# Editing an antibody Fv against 7,8-dihydroneopterin aldolase

Target, 7,8-dihydroneopterin aldolase: MNDKIFLEGMRFYGYHGVLEAENEIGQIFLVDIYLTLDLKDAGESDSVFETVNYADVYEDVKEIMEGTPVNLLEHLAEHIAKRINSHYNRVMETRVRITKENPPIPGHYKGVGIEITRVNQS

Starting Fv, numbered sequentially along each chain: VH: EVQLQQSGAEIVRSGASVKLSCAASGFISTNFQMHWVKQRPEQGLEWIGWIVFGLGYAAYAPKFQGKATMTADTSSNTAYLQLSRLTSEDTAVYFCNGLELITVDYLYRYWGQGTTLTVSS VL: DVLMTQTPLSLPVSLGDQASISCRSSQSHVSIRGDYFLEWYLQKPGQSPKLLIYKVSNRHSGVPDRFSGSGSGTDFTLKISRVEAEDLGVYYCFQFRKKQGTFGGGTKLEIK

The two are predicted to dock like this:
């Protein structure tokens, strides 16, 4: 199955990280999400009840990203994937990418981040 | 080098609103913070709040909650400070102040030249 | 609600004197890595404030080495080893913590 719903370029201001500057100054986190599901029935029926509402997915991501600060991007991504997989039975697989575009870390790079993929086991 | 250019002096009647601007020239990151600072005649500096250019996320000092509204326009790299229901207490110079954190050991602060607001009765 | 108390309010000096200005925060912030966001500014009449010291002790570019900052916890100090005429004006400390910024009340450095 290769059909997907995606939310790209979601931006949240957060205080996640292990560095004190991250916890005190904060920064923008970029989140990209790709949901694997079968879109054929929704496409043929034109029914909103045959798909996943990406506005609801956005609010789930927002709640986690704007919640209590955590240390690791891996923890954020895991929490997001679990929330989505448990809330939306139609989702077969959730891919989450979280990026710090301008972290307070020395170096020459466009950004640093992580990406995980979690199959829905339900 | 980032330079901040503020809008010109304003004379505004009591009870009205005003919108002050601060334009950043040069490169700024998406994490660039614009702070606003008030200074009444012959008085100290008061911090109003800050806004992030890349997102419009903002925080206000409690004293300015409901009085001040900050916005940012990333297409023009311009931040705005709107002040509502003006009184004589709002007569002051208003500074914009940019904060850019390069690394944990380096930060830069940039100051605008200030905008004088006079509230007339 | 962080309060920043500066002392003294006025500091009369002769040129060439040492000067010391204190800033006390109402809340302790113990930084394990020394990443405490406290700044010192000088403002001359009719001018914007100018950054002297950031993160407690780091001199901003172009600031003479006669300026030094120190402190931890709740107590911070700006020292000027030999006051020059260009150092006269009003000094402010500033703390940014928990999304909030707070200026001290200011210290006027002036000639005796």
């Amino acid at each position: 199955m290769n059909d997907k719903i995606f939310l790209e370029g979601m931006r949240f201001y957060g205080y996640h990280g292990v560095l004190e500057a991250e916890n005190e100054i904060g920064q923008i986190f970029l989140v990209d999400i790709y949901l694997t599901l079968d879109l054929k029935d929704a496409g043929e029926s034109d029914s909103v009840f045959e798909t996943v509402n990406y506005a609801d997915v956005y609010e789930d991501v927002k709640e986690i990203m704007e919640g209590t600060p955590v240390n690791l991007l891996e923890h954020l991504a895991e929490h997001i994937a679990k929330r989505i997989n448990s809330h939306y039975n139609r989702v077969m697989e959730t891919r989450v990418r979280i990026t710090k575009e301008n972290p307070p870390i020395p170096g020459h790079y466009k950004g640093v981040g992580i990406e995980i993929t979690r199959v829905n086991q339900s | 080098e980032v330079q901040l250019q503020q809008s010109g002096a304003e004379i505004v009647r009591s009870g009205a609103s005003v919108k002050l601007s601060c334009a950043a020239s040069g490169f700024i990151s998406t994490n660039f913070q614009m702070h606003w600072v008030k200074q009444r005649p012959e008085q100290g500096l008061e911090w109003i709040g800050w806004i992030v250019f890349g997102l419009g996320y903002a925080a206000y000092a409690p004293k300015f909650q409901g009085k001040a509204t900050m916005t940012a326009d990333t297409s023009s790299n311009t931040a705005y400070l709107q002040l509502s229901r003006l009184t004589s207490e709002d007569t002051a110079v208003y500074f914009c102040n940019g904060l850019e954190l390069i690394t944990v050991d380096y930060l830069y602060r940039y100051w605008g030249q200030g905008t004088t607001l006079t509230v007339s009765s | 609600d962080v309060l920043m108390t500066q002392t003294p309010l006025s500091l009369p000096v002769s040129l060439g004197d040492q000067a010391s200005i204190s800033c006390r925060s109402s809340q302790s912030h113990v930084s394990i890595r020394g990443d405490y966001f406290l700044e010192w500014y000088l403002q001359k009449p009719g001018q914007s404030p100018k950054l002297l010291i950031y993160k407690v002790s780091n001199r901003h570019s172009g600031v003479p080495d006669r300026f030094s900052g120190s402190g931890s916890g709740t107590d911070f100090t700006l020292k000027i080893s030999r006051v020059e005429a260009e150092d006269l004006g009003v000094y402010y400390c500033f703390q940014f913590r928990k999304k909030q910024g707070t200026f001290g009340g200011g210290t006027k450095l002036e000639i005796k």

All structures and binding outcomes here were computed, not measured.

## Mutant 1

The sequence containing heavy S to E at position 29, heavy T to Y at position 30 and light S to I at position 31 was predicted to bind far more loosely than the start. Heavy T30 had hydrogen-bonded to target N102, and light S31 to target E20. The mutant could not be placed reliably, so its contacts offered no explanation.

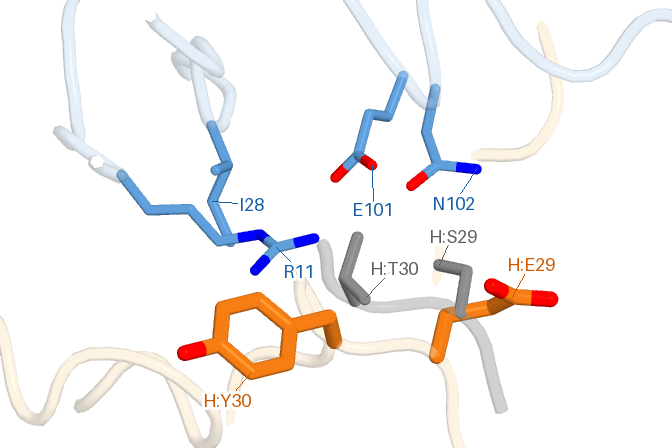
Heavy S to E at position 29 and T to Y at position 30 (old gray, new orange), with target R11, I28, E101 and N102 (blue). Only one of the repeated predictions is pictured each time, with dashes for its possible hydrogen bonds; the text counts only contacts that most of the models share.

## Mutant 2

With heavy L to W at position 55 and light K to I at position 99 in place, predicted engagement was far worse than for the running best. Heavy L55 had nestled against target R11, F12, Y13 and I28, and light K99 against target Y15. Tryptophan may have been too bulky, but no trustworthy structure emerged to check this.

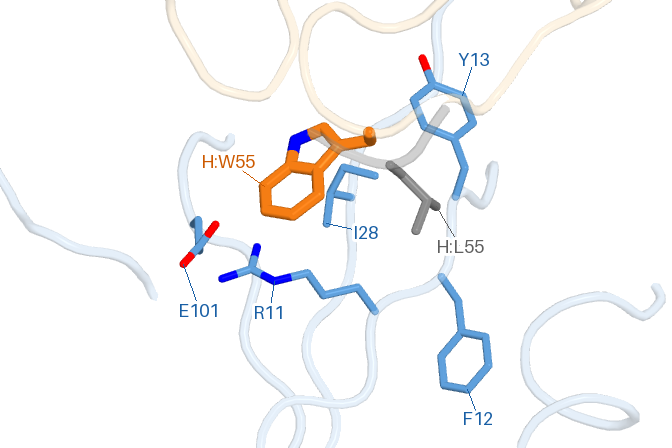
Heavy L to W at position 55, with target R11, F12, Y13 and I28.

## Mutant 3

The predicted consequence of heavy V to D at position 104 and light I to K at position 32 was strengthened binding, and both were kept. Heavy V104 had touched target L19 and P104. Aspartate retained L19 and hydrogen-bonded to the backbone of target E20 and A21, plausibly because exposed NH groups at a helix start suit a carboxylate. Light I32 had grazed target E20; lysine made no steady contact.

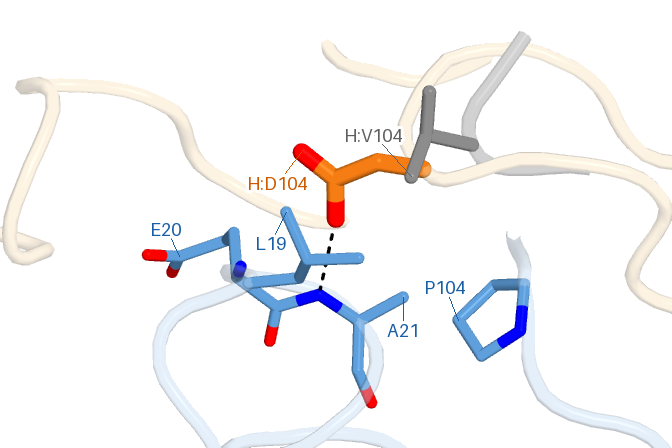
Heavy V to D at position 104, with target L19, E20, A21 and P104.

## Mutant 4

The heavy edits S to H at position 29, Y to F at position 57 and D to E at position 104 left the modelled complex about as stable, and were not kept. H29 still touched target N102, and F57 target Y13, suggesting that the tyrosine hydroxyl was dispensable. Heavy E104 held the backbone bond to target E20 but lost that to A21.

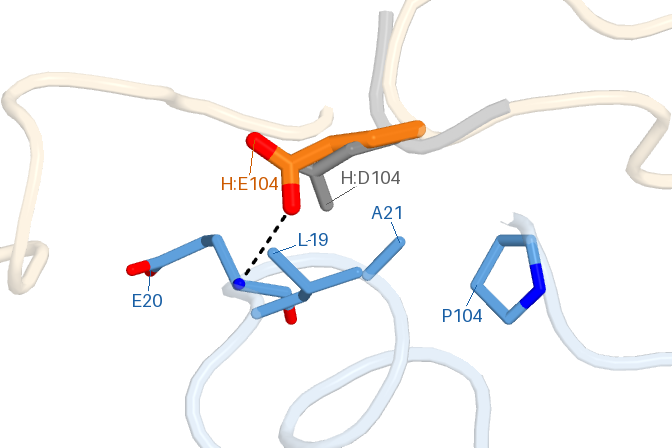
Heavy D to E at position 104, with target L19, E20 and A21.

## Mutant 5

When introduced together, heavy N to S at position 31, light F to N at position 37 and light F to I at position 96 impaired predicted binding. Heavy S31 kept the bond to target I28's backbone but lost Q27 and N102. Light F37 had covered target E20, A21, E24 and I25, whereas asparagine only brushed I25. Light position 96 lost target I25 too, suggesting that this helix favored broad rings.

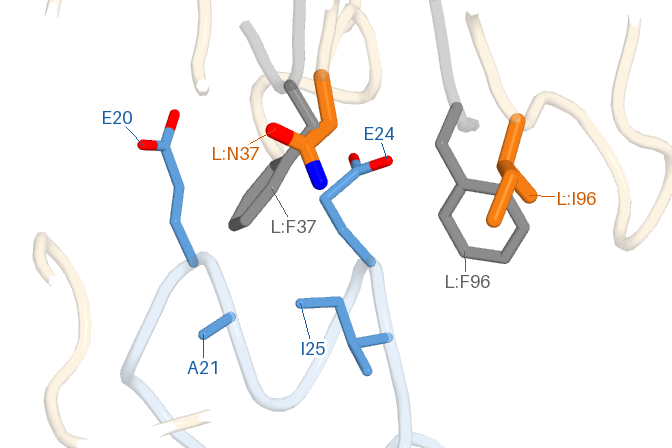
Light F to N at position 37 and F to I at position 96, with target E20, A21, E24 and I25.

## Mutant 6

The sequence containing heavy T to Y at position 30 and heavy N to S at position 31 was predicted to bind more loosely. Both original residues had hydrogen-bonded to target N102. Tyrosine lay against target R11 instead, and serine bonded only to target I28, so releasing N102 probably contributed.

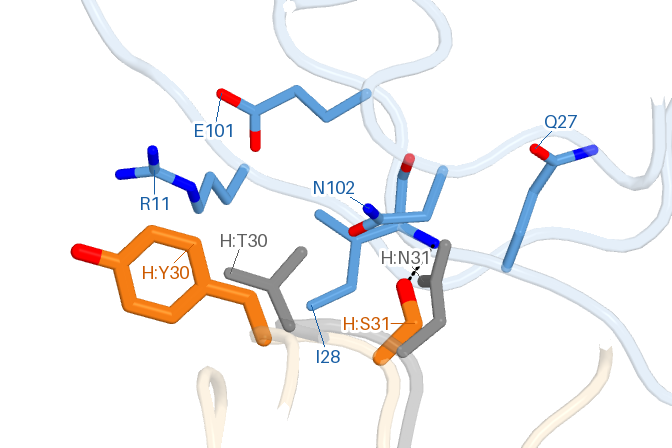
Heavy T to Y at position 30 and N to S at position 31, with target R11, Q27, I28 and N102.

## Mutant 7

With light K to R at position 98 in place, predicted engagement improved, giving a new running best. Lysine had offered only a bond from its backbone to target E24. Arginine also bonded there, while resting against target Y15 and E24 and hydrogen-bonding to N23's backbone. Its flat, donor-rich guanidinium probably suited this mix of aromatic surface and backbone carbonyl.

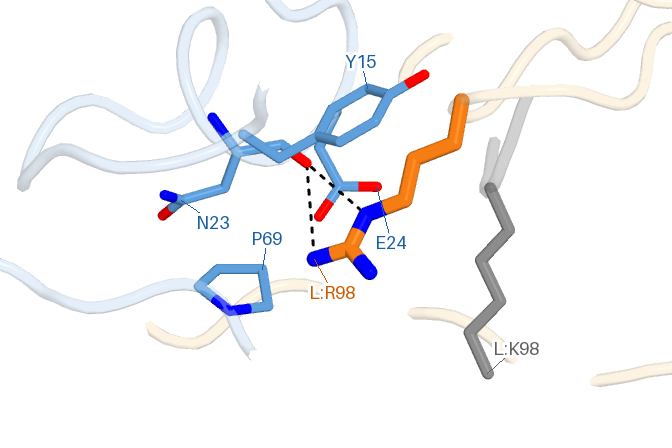
Light K to R at position 98, with target Y15, N23 and E24.

## Mutant 8

The computed consequence of heavy S to N at position 29 and heavy L to W at position 107 was stronger binding, and both were carried forward. Position 29 touched target N102 before and after, while tryptophan reached target I25, which leucine had not. That hydrophobic contact may have outweighed heavy D104 and D105 now lying near like-charged target E20, though neither edit was tested alone.

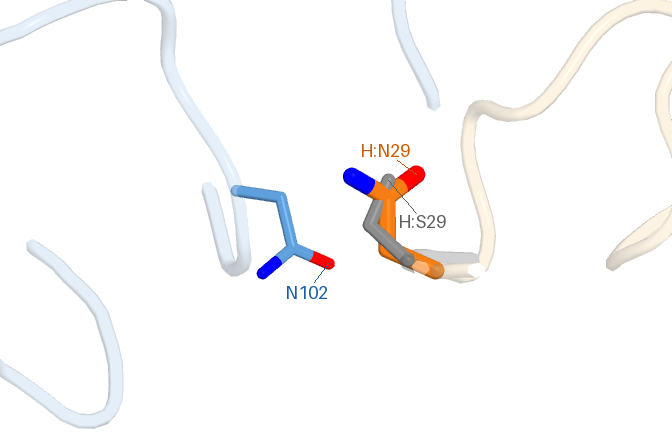
Heavy S to N at position 29, with target N102.

## Mutant 9

The light edits S to G at position 31, R to Y at position 33 and D to N at position 35 stabilized the modelled complex, and all were kept. Light S31's hydrogen bond and R33's salt bridge to target E20 disappeared. However, light N35 replaced a like charge with hydrogen bonds to E20, and the backbones of light K32 and G34 joined in. Light Y33 also bonded to target V18's backbone. Together, the edits apparently let the loop cradle the glutamate.

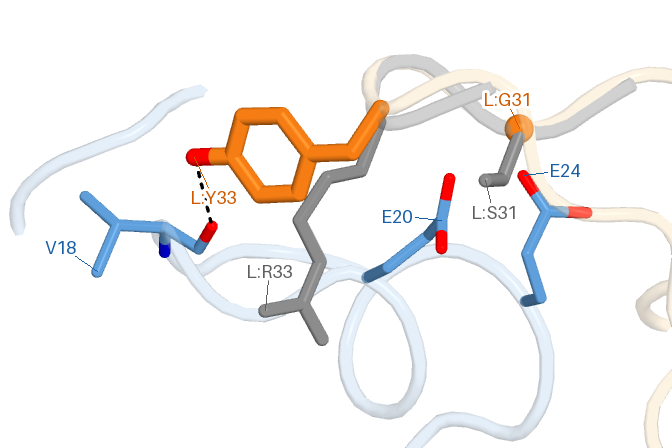
Light S to G at position 31 and R to Y at position 33, with target V18, E20 and E24.

## Mutant 10

When introduced into the heavy chain, N to S at position 31, L to I at position 55 and L to V at position 101 impaired predicted binding. Isoleucine retained all of heavy L55's partners. Serine again lost target N102, and the shorter valine kept target I25 but missed A21 and P104. Either loss of reach could have been responsible.

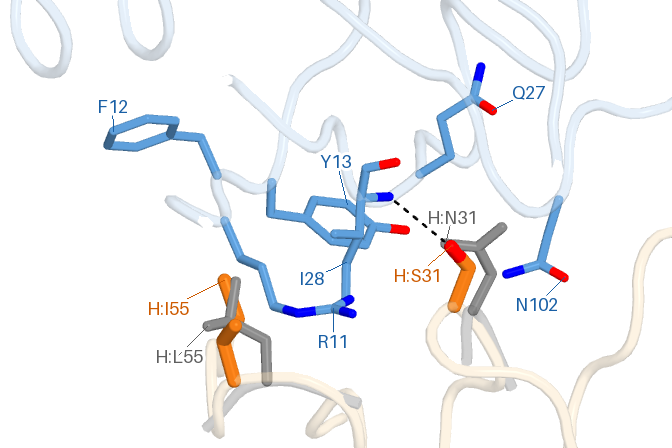
Heavy N to S at position 31 and L to I at position 55, with target Y13, Q27, I28 and N102.

## Mutant 11

The sequence containing light R to F at position 98 bound more loosely in the prediction. Phenylalanine merely skimmed target E24, losing arginine's hydrogen bonds and its contact with target Y15. Heavy W107 and light F96 also slipped off target I25, suggesting a wider disturbance.

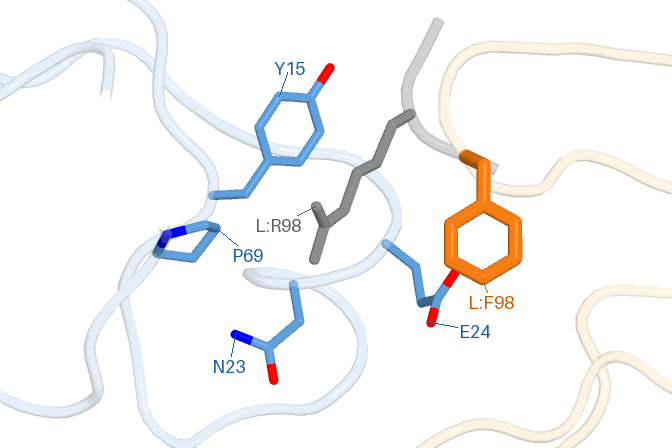
Light R to F at position 98, with target Y15, N23 and E24.

## Mutant 12

With light N to H at position 35 and light R to Y at position 98 in place, modelled engagement was worse than for the running best. Histidine preserved the contacts with target E20. Tyrosine kept target Y15 and the backbone bond to E24 but, like phenylalanine, missed target N23, while heavy W107 again left target I25. A ring seemed a poor substitute for guanidinium.

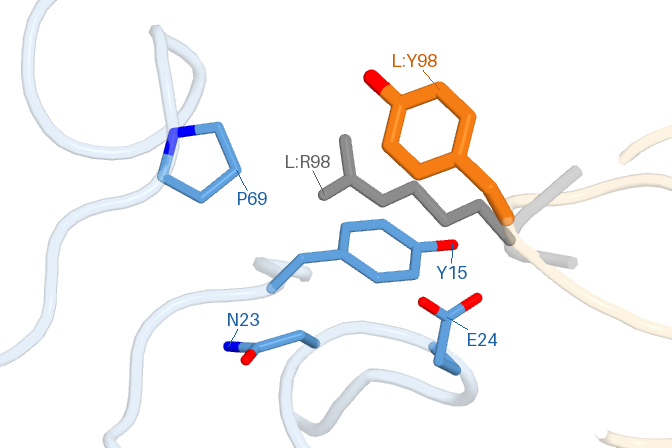
Light R to Y at position 98, with target Y15, N23 and E24.

## Mutant 13

The predicted consequence of heavy G to A at position 54 and heavy L to V at position 101 was weakened binding. Glycine had grazed target R11 and I28; alanine's backbone bonded to R11. Valine again missed target A21 and P104, and light K32 lost target V18, E20 and N23. The repetition cast suspicion on valine without isolating it.

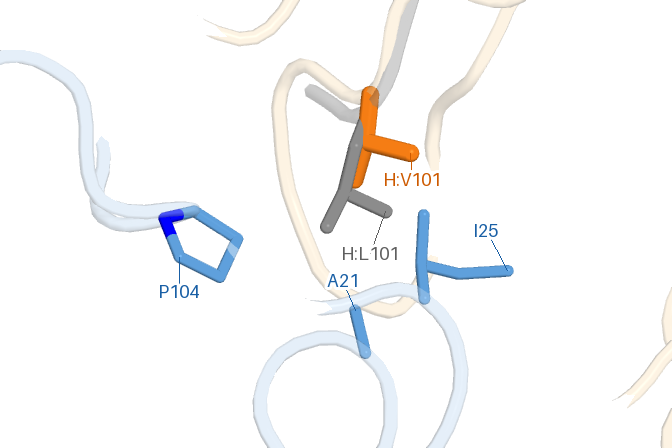
Heavy L to V at position 101, with target A21, I25 and P104.

## Mutant 14

Heavy D to V at position 104, light N to S at position 35 and light F to T at position 37 destabilized the computed complex. Valine regained target P104 but could not bond to the backbone of E20 and A21. Serine kept only a side-chain bond to target E20, and threonine scarcely reached target E24. Each edit plausibly loosened the hold on the same helix.

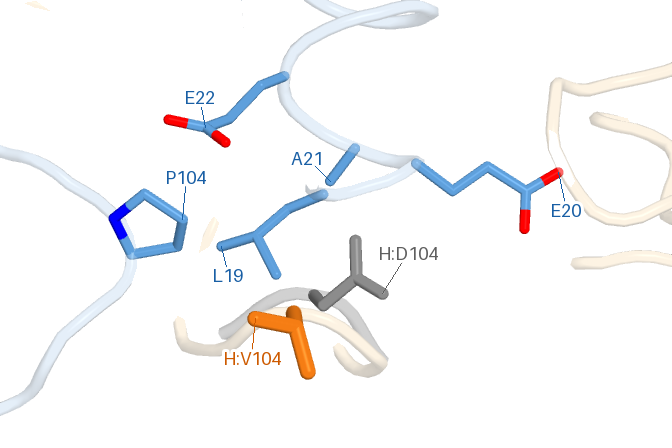
Heavy D to V at position 104, with target L19, E20, A21 and P104.

## Mutant 15

When introduced together, heavy N to S at position 29, heavy Q to M at position 33 and light N to L at position 35 impaired predicted binding. Serine only brushed target N102. Methionine lost glutamine's bonds to target Y13 and the I25 backbone, and leucine let go of target E20. Both amide sites seemed to need polarity as well as size.

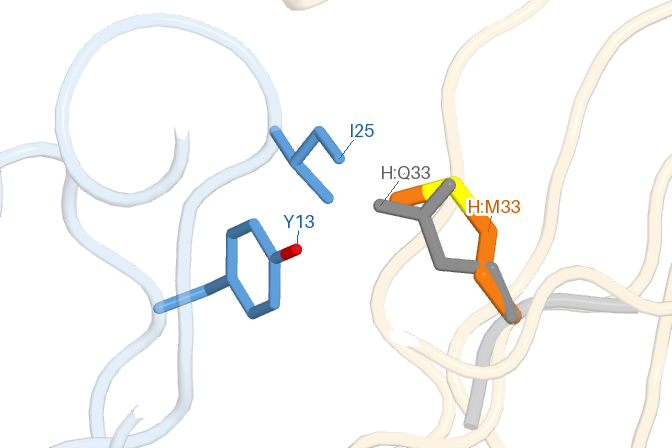
Heavy Q to M at position 33, with target Y13 and I25.

## Mutant 16

The sequence containing the heavy edits N to M at position 31, Y to M at position 57 and W to L at position 107 was predicted to bind far more loosely. Position 57 still touched target Y13, but M31 lost target Q27, I28 and N102, and L107 lost target I25. Removing a polar anchor and a hydrophobic contact together may explain the large drop.

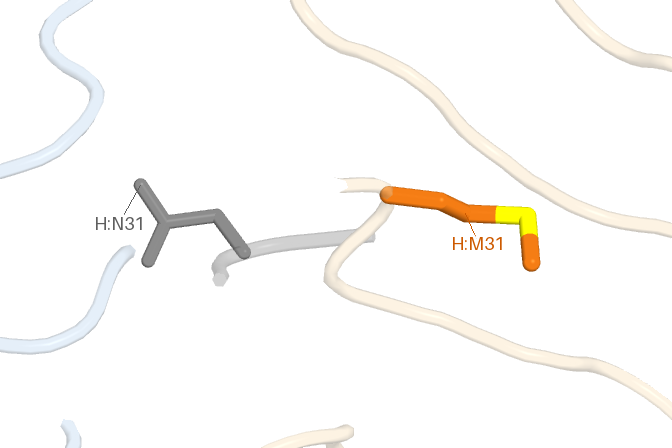
Heavy N to M at position 31, with the old binder laid onto the new pose and no target residue near enough to draw.

## The overall best

Mutant 9, which accumulated the edits of mutants 3, 7, 8 and 9, had a confidently modelled interface and was predicted to bind far better than the start.

Its sequence: VH: EVQLQQSGAEIVRSGASVKLSCAASGFINTNFQMHWVKQRPEQGLEWIGWIVFGLGYAAYAPKFQGKATMTADTSSNTAYLQLSRLTSEDTAVYFCNGLELITDDYWYRYWGQGTTLTVSS VL: DVLMTQTPLSLPVSLGDQASISCRSSQSHVGKYGNYFLEWYLQKPGQSPKLLIYKVSNRHSGVPDRFSGSGSGTDFTLKISRVEAEDLGVYYCFQFRRKQGTFGGGTKLEIK

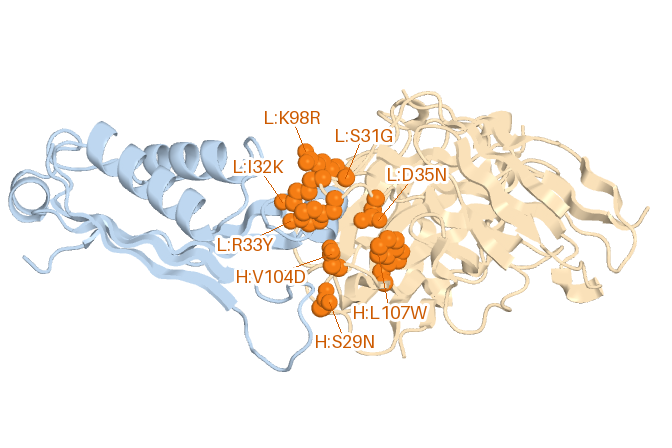
The final complex, with the target pale blue, the binder pale orange and side chains changed from the start as orange spheres.

## What this target wanted

The predictions favored a binder that surrounded the target helix from E20 to I25. Heavy position 104 suited a carboxylate bonding to the helix backbone, with D retained and E apparently tolerated. Target E20's side chain was held by the backbone of light residues 32 to 35, neutral polar light N35 and a salt bridge from light K55. At light position 98, single edits showed that R outperformed K and F.

Large hydrophobic side chains covered target I25: light F37 and F96, and heavy L101 and W107. Nearby, heavy T30 and N31 hydrogen-bonded to target N102, and heavy Q33 to target Y13, against which heavy W50, V52, L55 and Y57 rested.

The predictions argued against aromatics at light position 98, an acid at light position 35, smaller residues around target I25, bulky rings at heavy positions 30 and 55, and losing the amides at heavy positions 31 and 33. Most of these cautions came from combined edits, so the share of each position remained an inference.